# Replacements in a nanobody against a Cytophagales beta-hydroxyacyl-ACP dehydratase

The target is a beta-hydroxyacyl-ACP dehydratase from Cytophagales, an enzyme of bacterial fatty acid synthesis.

Target sequence: MLTTTALPHPAELLPHRHPMLLLDTIQTYTPGESVTAATFVHPETIFFEGHFPGEPILPGVILVEMMFQTCGLFGRLEGLQNAQAGEVRQIKSGRAIKIDTLTFNEPVLPNDHLLITAVFSHKLLNFSVFNARVDIAGRGRTAARGTVTVLINP

The site combines helical and loop residues near the target's N terminus with a more central helix and the long loop that follows it. The binder is a nanobody, numbered sequentially along its chain rather than by an antibody scheme.

Starting nanobody: QVQLVESGGGLVQPGGSLRLSCVASGFTYDPNIIYFMGWFRQAPGKEREGLSRILLSSSGFTSYSDSVKGRFTISRDNAKNTVYLQMNSLKPEDTAVYYCARGSQRRDGSGWSYYWGQGTQVTVSS

Co-folded model of the target and the binder:
């Protein structure tokens, strides 16, 4: 049987759950290179409460968390991909420890559809570095971008 | 008691096919744990090589090493707690002891474990 590989739901790989599981699907995964997740910004999400009265805008820290979760998806998918060396390859875990050159370019509004891409840049010792971005689908506009450093536990 | 029992190994000619089975028993389920099963092999004088994995979730996500991609197919039968490795177009370099493994890791990244079967010999020779 030739099995077409279905990409897992983010909840199958990440520990996050509602309301902090921010990603709906994994759209694409290029082993060793990148992952793109997607999410719909529901107008009733709790993240609009108080931010801002009369002017709902998704907080920038929520976009950052989306980028962190997407980097986490990449690490988990890499751990499930080809076992090339050693006795056993575990699904690696990690913690985002910083984000550099963070910019917010466009506000994210209710009913926006977002694509979150994490592109693997390089590894330095036990750190993995990603170029991450949040795009508003269909408009070619970037909502946020930054360079994420993840500390990888062995 | 947790056990993995492989079967289906044997002697086959180059170009032939074999189907390995691995029956898992004694395992429990925890929704906070990621479970997967996989196939590994070890030829004499070589390091153990990972061949394929299948996620034991609804997606059934699979991955393959480059050395077997396109020739080997991993599949599962949840009702029988069994994972299979269909091996086609076998070559002499596929000769090895084949091991089934079941891995688990907490979703928060803390802790992991693997359980190994005893292995089954596959020999590809004229």
């Amino acid at each position: 049987m030739l099995t077409t590989t279905a990409l897992p739901h983010p909840a199958e790989l990440l520990p996050h759950r509602h309301p902090m599981l921010l990603l709906d699907t994994i759209q694409t995964y290029t082993p060793g290179e990148s992952v793109t997740a997607a999410t719909f910004v529901h107008p009733e999400t709790i993240f609009f409460e108080g931010h801002f009265p009369g002017e709902p805008i998704l907080p920038g820290v929520i976009l950052v968390e989306m980028m962190f979760q997407t980097c986490g998806l990449f690490g988990r998918l890499e751990g499930l991909q080809n076992a090339q060396a050693g006795e056993v390859r575990q699904i690696k875990s990690g913690r985002a420890i910083k984000i550099d050159t963070l910019t917010f370019n466009e506000p994210v509004l209710p009913n926006d559809h977002l694509l979150i891409t994490a592109v693997f840049s390089h590894k330095l010792l036990n750190f993995s570095v990603f170029n991450a971005r949040v795009d508003i689908a269909g408009r070619g506009r970037t909502a946020a971008r930054g360079t994420v450093t993840v500390l990888i536990n062995p | 008691q947790v056990q993995l029992v492989e079967s289906g190994g044997g002697l086959v000619q180059p170009g032939g096919s074999l189907r390995l089975s691995c029956v898992a028993s004694g395992f429990t389920y925890d929704p906070n744990i990621i479970y997967f099963m996989g196939w590994f092999r070890q030829a004499p004088g070589k390091e153990r090589e990972g061949l394929s994995r299948i996620l034991l979730s609804s997606s059934g996500f699979t991955s393959y090493s480059d050395s077997v991609k396109g020739r080997f197919t991993i599949s599962r039968d949840n009702a029988k707690n069994t994972v299979y490795l269909q091996m086609n177009s076998l070559k002499p370099e596929d000769t090895a002891v084949y091991y089934c493994a079941r891995g688990s890791q907490r979703r928060d990244g803390s802790g992991w474990s693997y359980y190994w079967g005893q292995g089954t010999q596959v020999t590809v020779s004229s």

Of the nanobody's three variable loops, CDR1 initially lies against target L13 and I91, CDR2 covers the region around P8, E12 and L80, and CDR3 reaches from P15 to V88. All structures and outcomes here are computed predictions of the interface, and none comes from an experiment. Each design is made from the running best and compared with it.

## R to F at position 53

Replacing R with F at position 53, in CDR2, makes the modelled interaction much weaker. R53 hydrogen bonds to the backbone of target G79 and R89, which a phenyl ring cannot do. The rigid ring may also fit poorly, but the design has no reliable pose to confirm this.

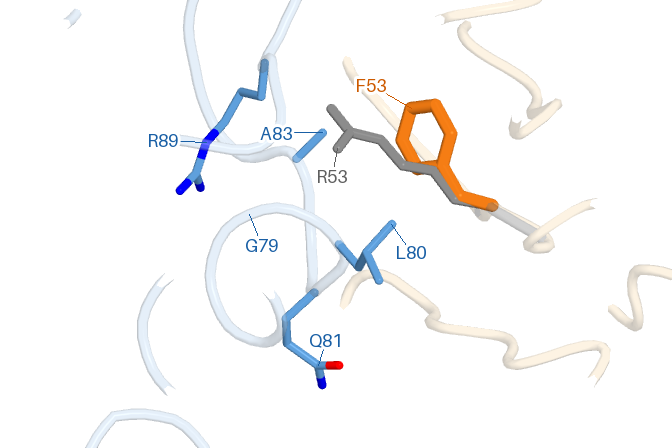
R to F at position 53, overlaid on the earlier pose, with the old side chain gray, the new one orange and target residues including G79, L80 and R89 blue. Only one of the repeated predictions is pictured each time, with dashes for its possible hydrogen bonds; the description keeps to bonds found in a majority of the models.

## R to A at position 53

With R to A at position 53, the modelled interaction gets weaker, and the starting design remains the running best. The nanobody cannot be placed with confidence. A methyl group probably gives up arginine's backbone hydrogen bonds while offering little packing in return.

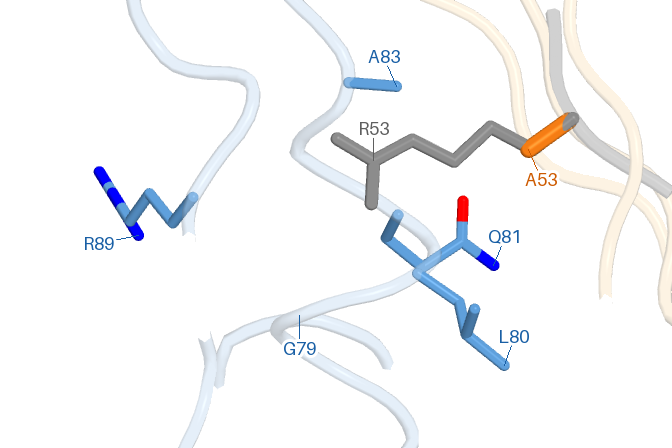
R to A at position 53, beside target G79, L80 and R89.

## R to I at position 107

Changing R to I at position 107, in CDR3, weakens the modelled interaction. R107 lies against target E12, L14 and P15, hydrogen bonds to the E12 backbone, and bonds through its own backbone to target R76. The new pose is uncertain, but short, branched isoleucine plausibly lacks the reach and polar tip this site favors.

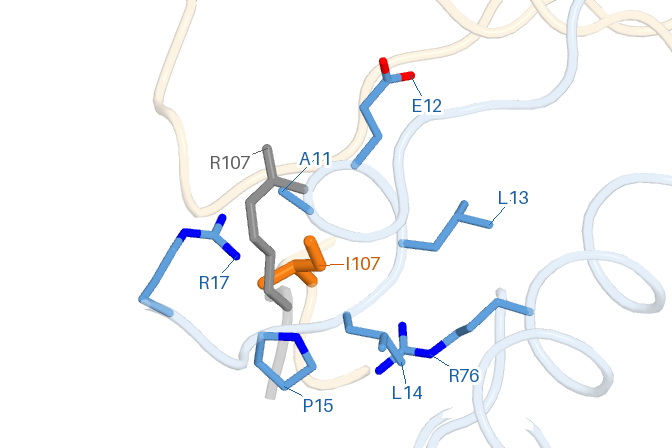
R to I at position 107, with target E12, L14, P15 and R76.

## F to Y at position 36

The modelled interaction gets stronger with F to Y at position 36, in CDR1, and this design becomes the running best. F36 rests against target I91. Tyrosine keeps the aromatic ring and adds a hydroxyl, and Y36 hydrogen bonds to the backbone of target R89. This added anchor on the target's long loop is the likely source of the gain.

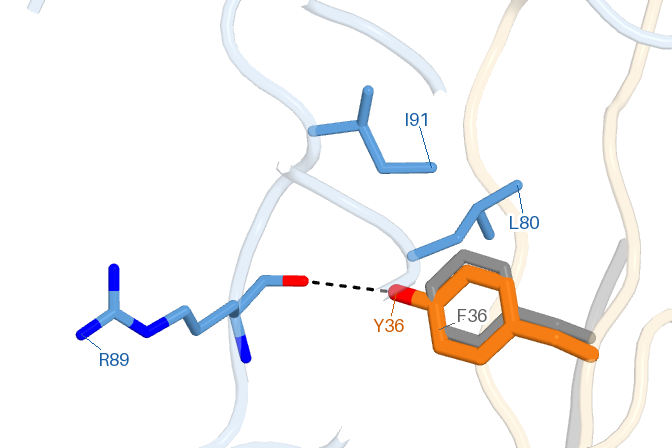
F to Y at position 36, near target L80, R89 and I91.

## R to Y at position 107 and W to T at position 112

Together, R to Y at position 107 and W to T at position 112 leave the modelled interaction much weaker. In the running best, R107 spans target E12 to P15, while W112, also in CDR3, covers target V88 and Q90 and hydrogen bonds to Q90. No dependable pose emerges, and the cost cannot be divided between the replacements.

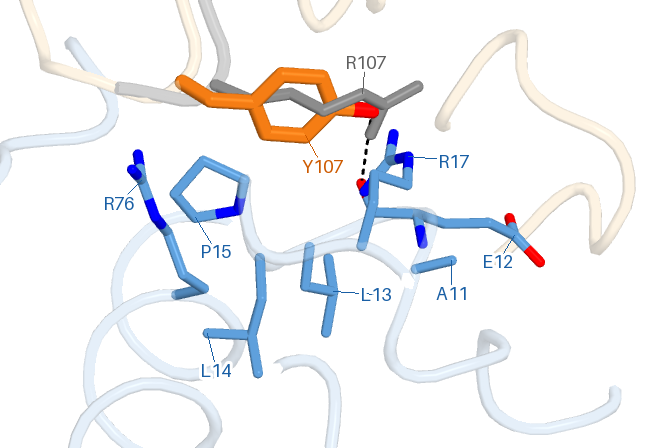
R to Y at position 107, among target E12, P15 and R17.

## S to G at position 59

S to G at position 59, in CDR2, greatly weakens the modelled interaction. S59 sits against target P8 and hydrogen bonds to target E12 through both its hydroxyl and its backbone. Glycine removes the hydroxyl and may loosen the loop, although this design's pose is too uncertain to tell.

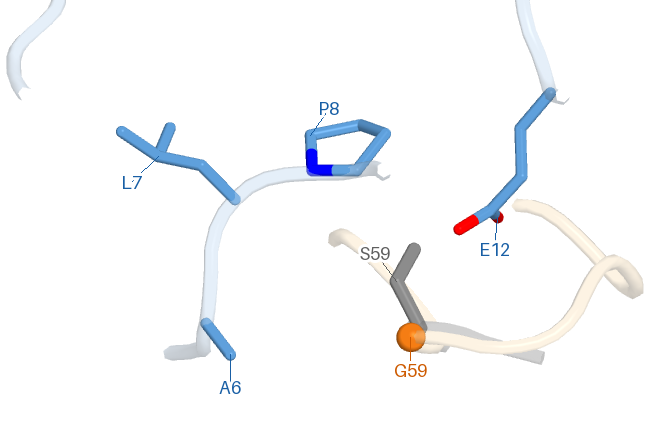
S to G at position 59, overlaid on the earlier pose near target P8 and E12.

## R to E at position 107

The modelled interaction becomes much weaker with R to E at position 107. R107 lies close to the similarly charged target R17, so reversing the charge might seem helpful. However, glutamate cannot donate arginine's hydrogen bond to the backbone of target E12, and it may be repelled by that acidic residue. Without a trustworthy pose, this remains an inference.

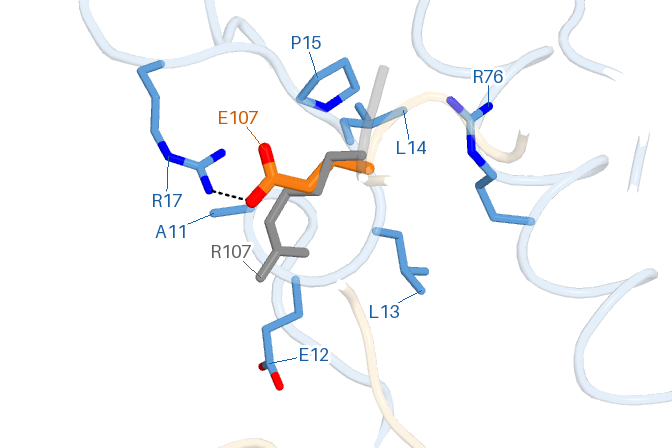
R to E at position 107, with target E12, R17 and R76.

## N to D at position 32 and R to K at position 107

Combining N to D at position 32 with R to K at position 107 strengthens the modelled interaction, and both replacements join Y36 in the running best. In CDR1, N32 has no steady target contact, whereas D32 forms a salt bridge with target R17.

K107 hydrogen bonds to the backbone of target A11 instead of E12, adds target L13 to its packing and keeps the backbone bond to target R76. It remains near R17, where D32 may offset the repulsion. Elsewhere, binder W112 loses its hydrogen bond to target Q90. Neither replacement is tested alone, so the gain belongs to the pair.

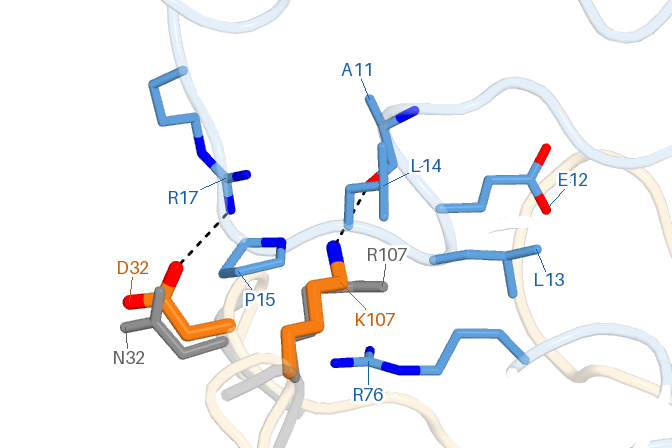
N to D at position 32 and R to K at position 107, with target A11, E12, L13 and R17.

## T to A at position 62

T to A at position 62, in CDR2, makes the modelled interaction stronger and is carried forward. By this stage T62 only grazes target T5, whereas A62 hydrogen bonds to it through the binder's backbone. Binder L51 and S63 also gain hydrogen bonds with target N82. Because none of these bonds involves the alanine methyl, the smaller residue probably helps by letting the surrounding chain settle against the target.

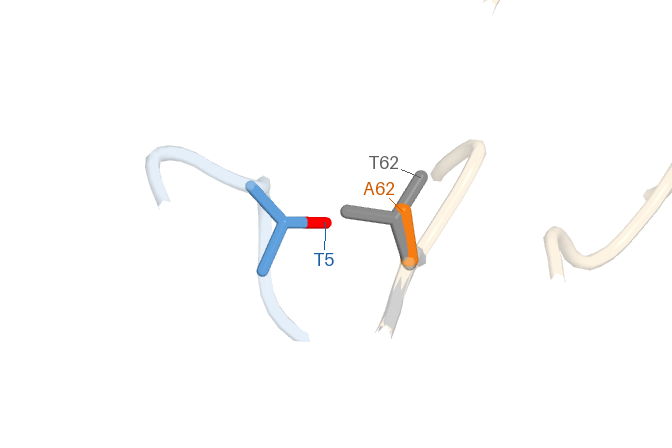
T to A at position 62, next to target T5.

## S to E at position 59

With S to E at position 59, the modelled interaction gets much weaker. Serine donates a hydrogen bond to target E12, and glutamate would put a longer, negatively charged side chain beside that carboxylate. Repulsion and crowding are both plausible, though the complex is not reliably placed.

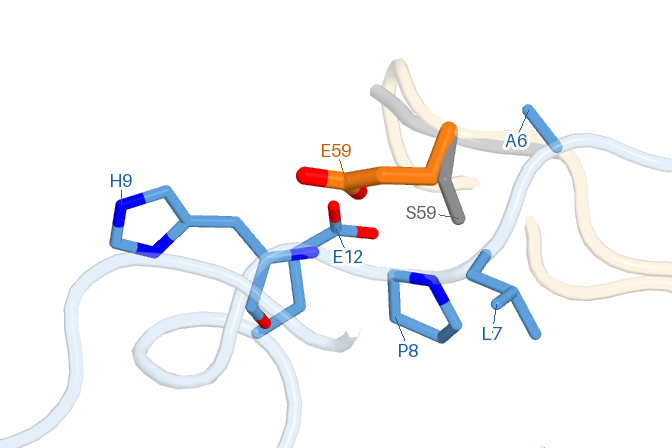
S to E at position 59, overlaid on the earlier pose beside target P8, H9 and E12.

## F to L at position 61

Changing F to L at position 61, in CDR2, sharply weakens the modelled interaction. F61 fills a largely nonpolar patch formed by target T5, L7, P8, Y29, L77 and L80. Leucine is also hydrophobic but yields no convincing pose, which suggests that the ring's size and flat shape matter.

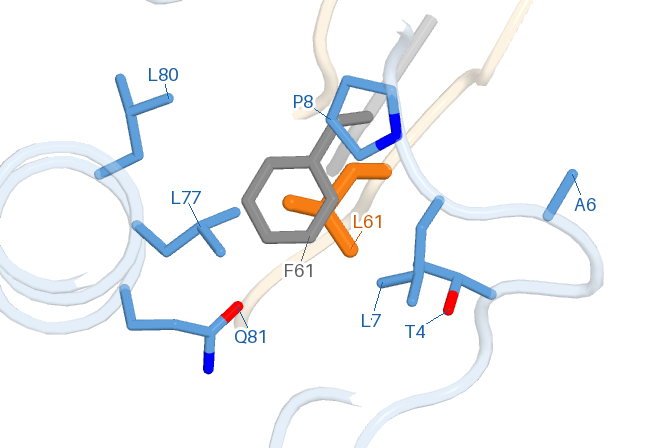
F to L at position 61, among target L7, P8, L77 and L80.

## S to Y at position 59

The modelled interaction is much weaker after S to Y at position 59. Tyrosine retains a hydroxyl but carries it far from the backbone on a bulky ring. The pose is unresolved, but such a side chain seems unlikely to reproduce serine's close fit against target P8 and E12.

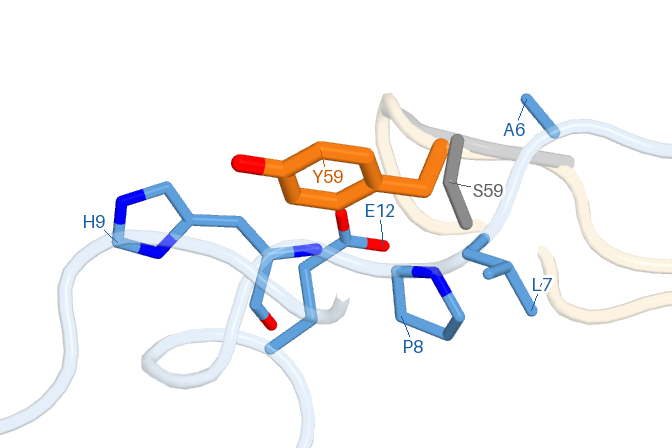
S to Y at position 59, overlaid on the earlier pose with target P8, H9 and E12.

## S to G at position 59, alongside D32, A62 and K107

Made in the current running best, S to G at position 59 again leaves the modelled interaction much weaker. This time a pose is available, in which G59 lacks serine's contacts with target P8 and E12 and merely brushes target A6. Binder S58 gains a backbone hydrogen bond to E12, while binder I34 loses its packing against target L13. The neighboring serine apparently cannot compensate for S59.

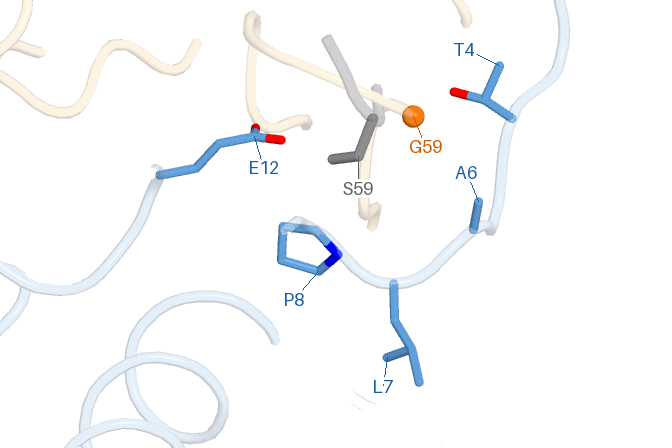
S to G at position 59, near target A6, P8 and E12.

## F to N at position 61

F to N at position 61 greatly weakens the modelled interaction. N61 hydrogen bonds to the backbone of target A6 but keeps only P8 from the patch that phenylalanine covers. The pose shifts, with binder Y36 trading target I91 for L80 and A83, and binder R53 meeting target Q84. Binder R48 and L51 lose backbone bonds to target G86 and N82, respectively. The new polar contact appears a poor exchange for broad nonpolar packing.

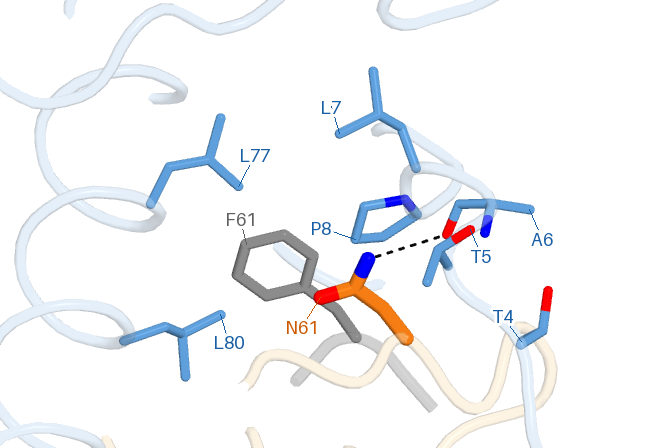
F to N at position 61, with target A6, P8, L77 and L80.

## S to V at position 59

Replacing S with V at position 59 makes the modelled interaction much weaker, so the running best keeps serine. Valine is fairly small, but it has no hydroxyl to offer target E12, and its branch may crowd target P8. No firm pose is available to separate these explanations.

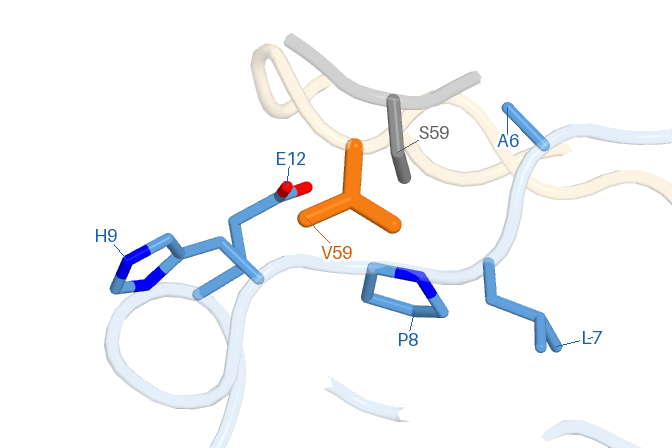
S to V at position 59, overlaid on the earlier pose next to target P8 and E12.

## R to V at position 53

With R to V at position 53, the modelled interaction gets much stronger, giving a new running best. Arginine's bonds to the backbone of target G79 and R89 and its contact with L80 give way to valine packing against target N82. Binder Y36 now meets L80, binder R48 gains a hydrogen bond to the backbone of target G86, and binder Q105 bonds to target Q90.

Valine may be compact enough to let its neighbors close in, while filling space that alanine leaves empty and avoiding phenylalanine's bulk. Those other replacements are made in the starting design, however, so the intervening changes may also contribute to the contrast.

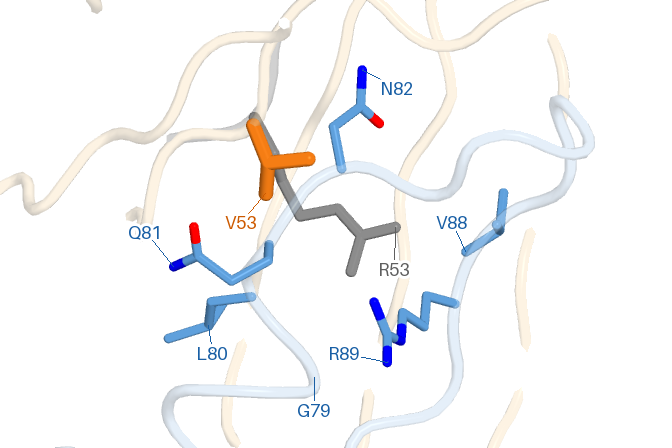
R to V at position 53, among target G79, L80, N82 and R89.

## F to M at position 61 and D to Y at position 108

Pairing F to M at position 61 with D to Y at position 108 makes the modelled interaction much weaker, and neither is kept. M61 retains target P8, L77 and L80 and reaches T4, but loses L7 and Y29. In CDR3, Y108 rests against target P15, where D108 only skims P15 and S93. The nanobody shifts, costing its Y36 the contacts with target V88 and R89, and its F40 the contact with target E87. Losing the F61 ring fits the earlier pattern, but either replacement could be responsible.

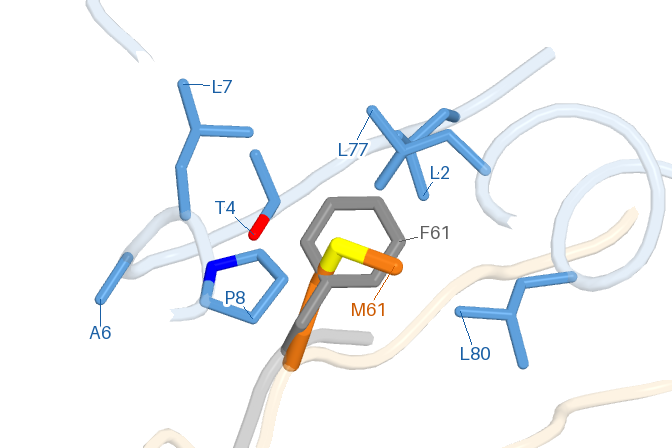
F to M at position 61, beside target T4, L7, P8, L77 and L80.

## The resulting nanobody and its interface

The best design overall carries N to D at position 32, F to Y at position 36, R to V at position 53, T to A at position 62 and R to K at position 107. Its modelled interaction is much stronger than the starting design's, and its interface is predicted with confidence.

Final nanobody: QVQLVESGGGLVQPGGSLRLSCVASGFTYDPDIIYYMGWFRQAPGKEREGLSVILLSSSGFASYSDSVKGRFTISRDNAKNTVYLQMNSLKPEDTAVYYCARGSQRKDGSGWSYYWGQGTQVTVSS

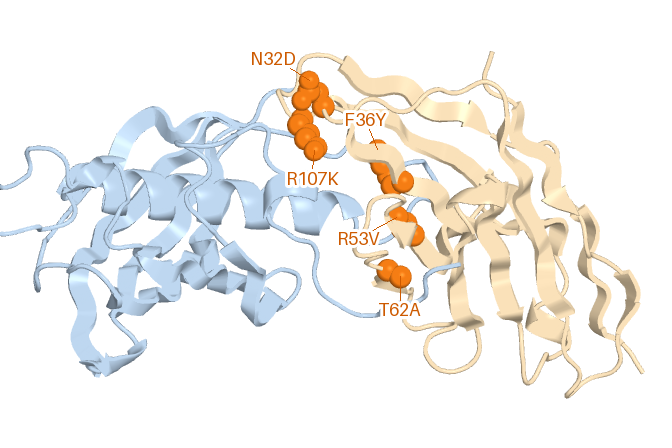
The whole final complex, with the target pale blue, the binder pale orange and side chains that differ from the start as orange spheres.

In the binder's CDR2, the predictions favor an aromatic F61 on the nonpolar patch around target L7, P8, Y29, L77 and L80. They also favor a small hydroxyl side chain at position 59, which joins binder S57 and S58 around target E12. Compact valine suits position 53 in this setting, as alanine suits position 62.

Along the target's long loop, binder Y36 supplies both a ring and a hydrogen bond donor, while binder F40, W112, Y114 and W116 gather around target V88. Near target A11 to R17, the predictions favor a long, positively charged side chain at position 107, best seen as lysine paired with an acidic D32.

The replacements to avoid, by these predictions, are glycine or larger side chains at position 59, nonaromatic residues at position 61, acidic or branched nonpolar residues at position 107 and, at least in the starting design, phenylalanine or alanine at position 53.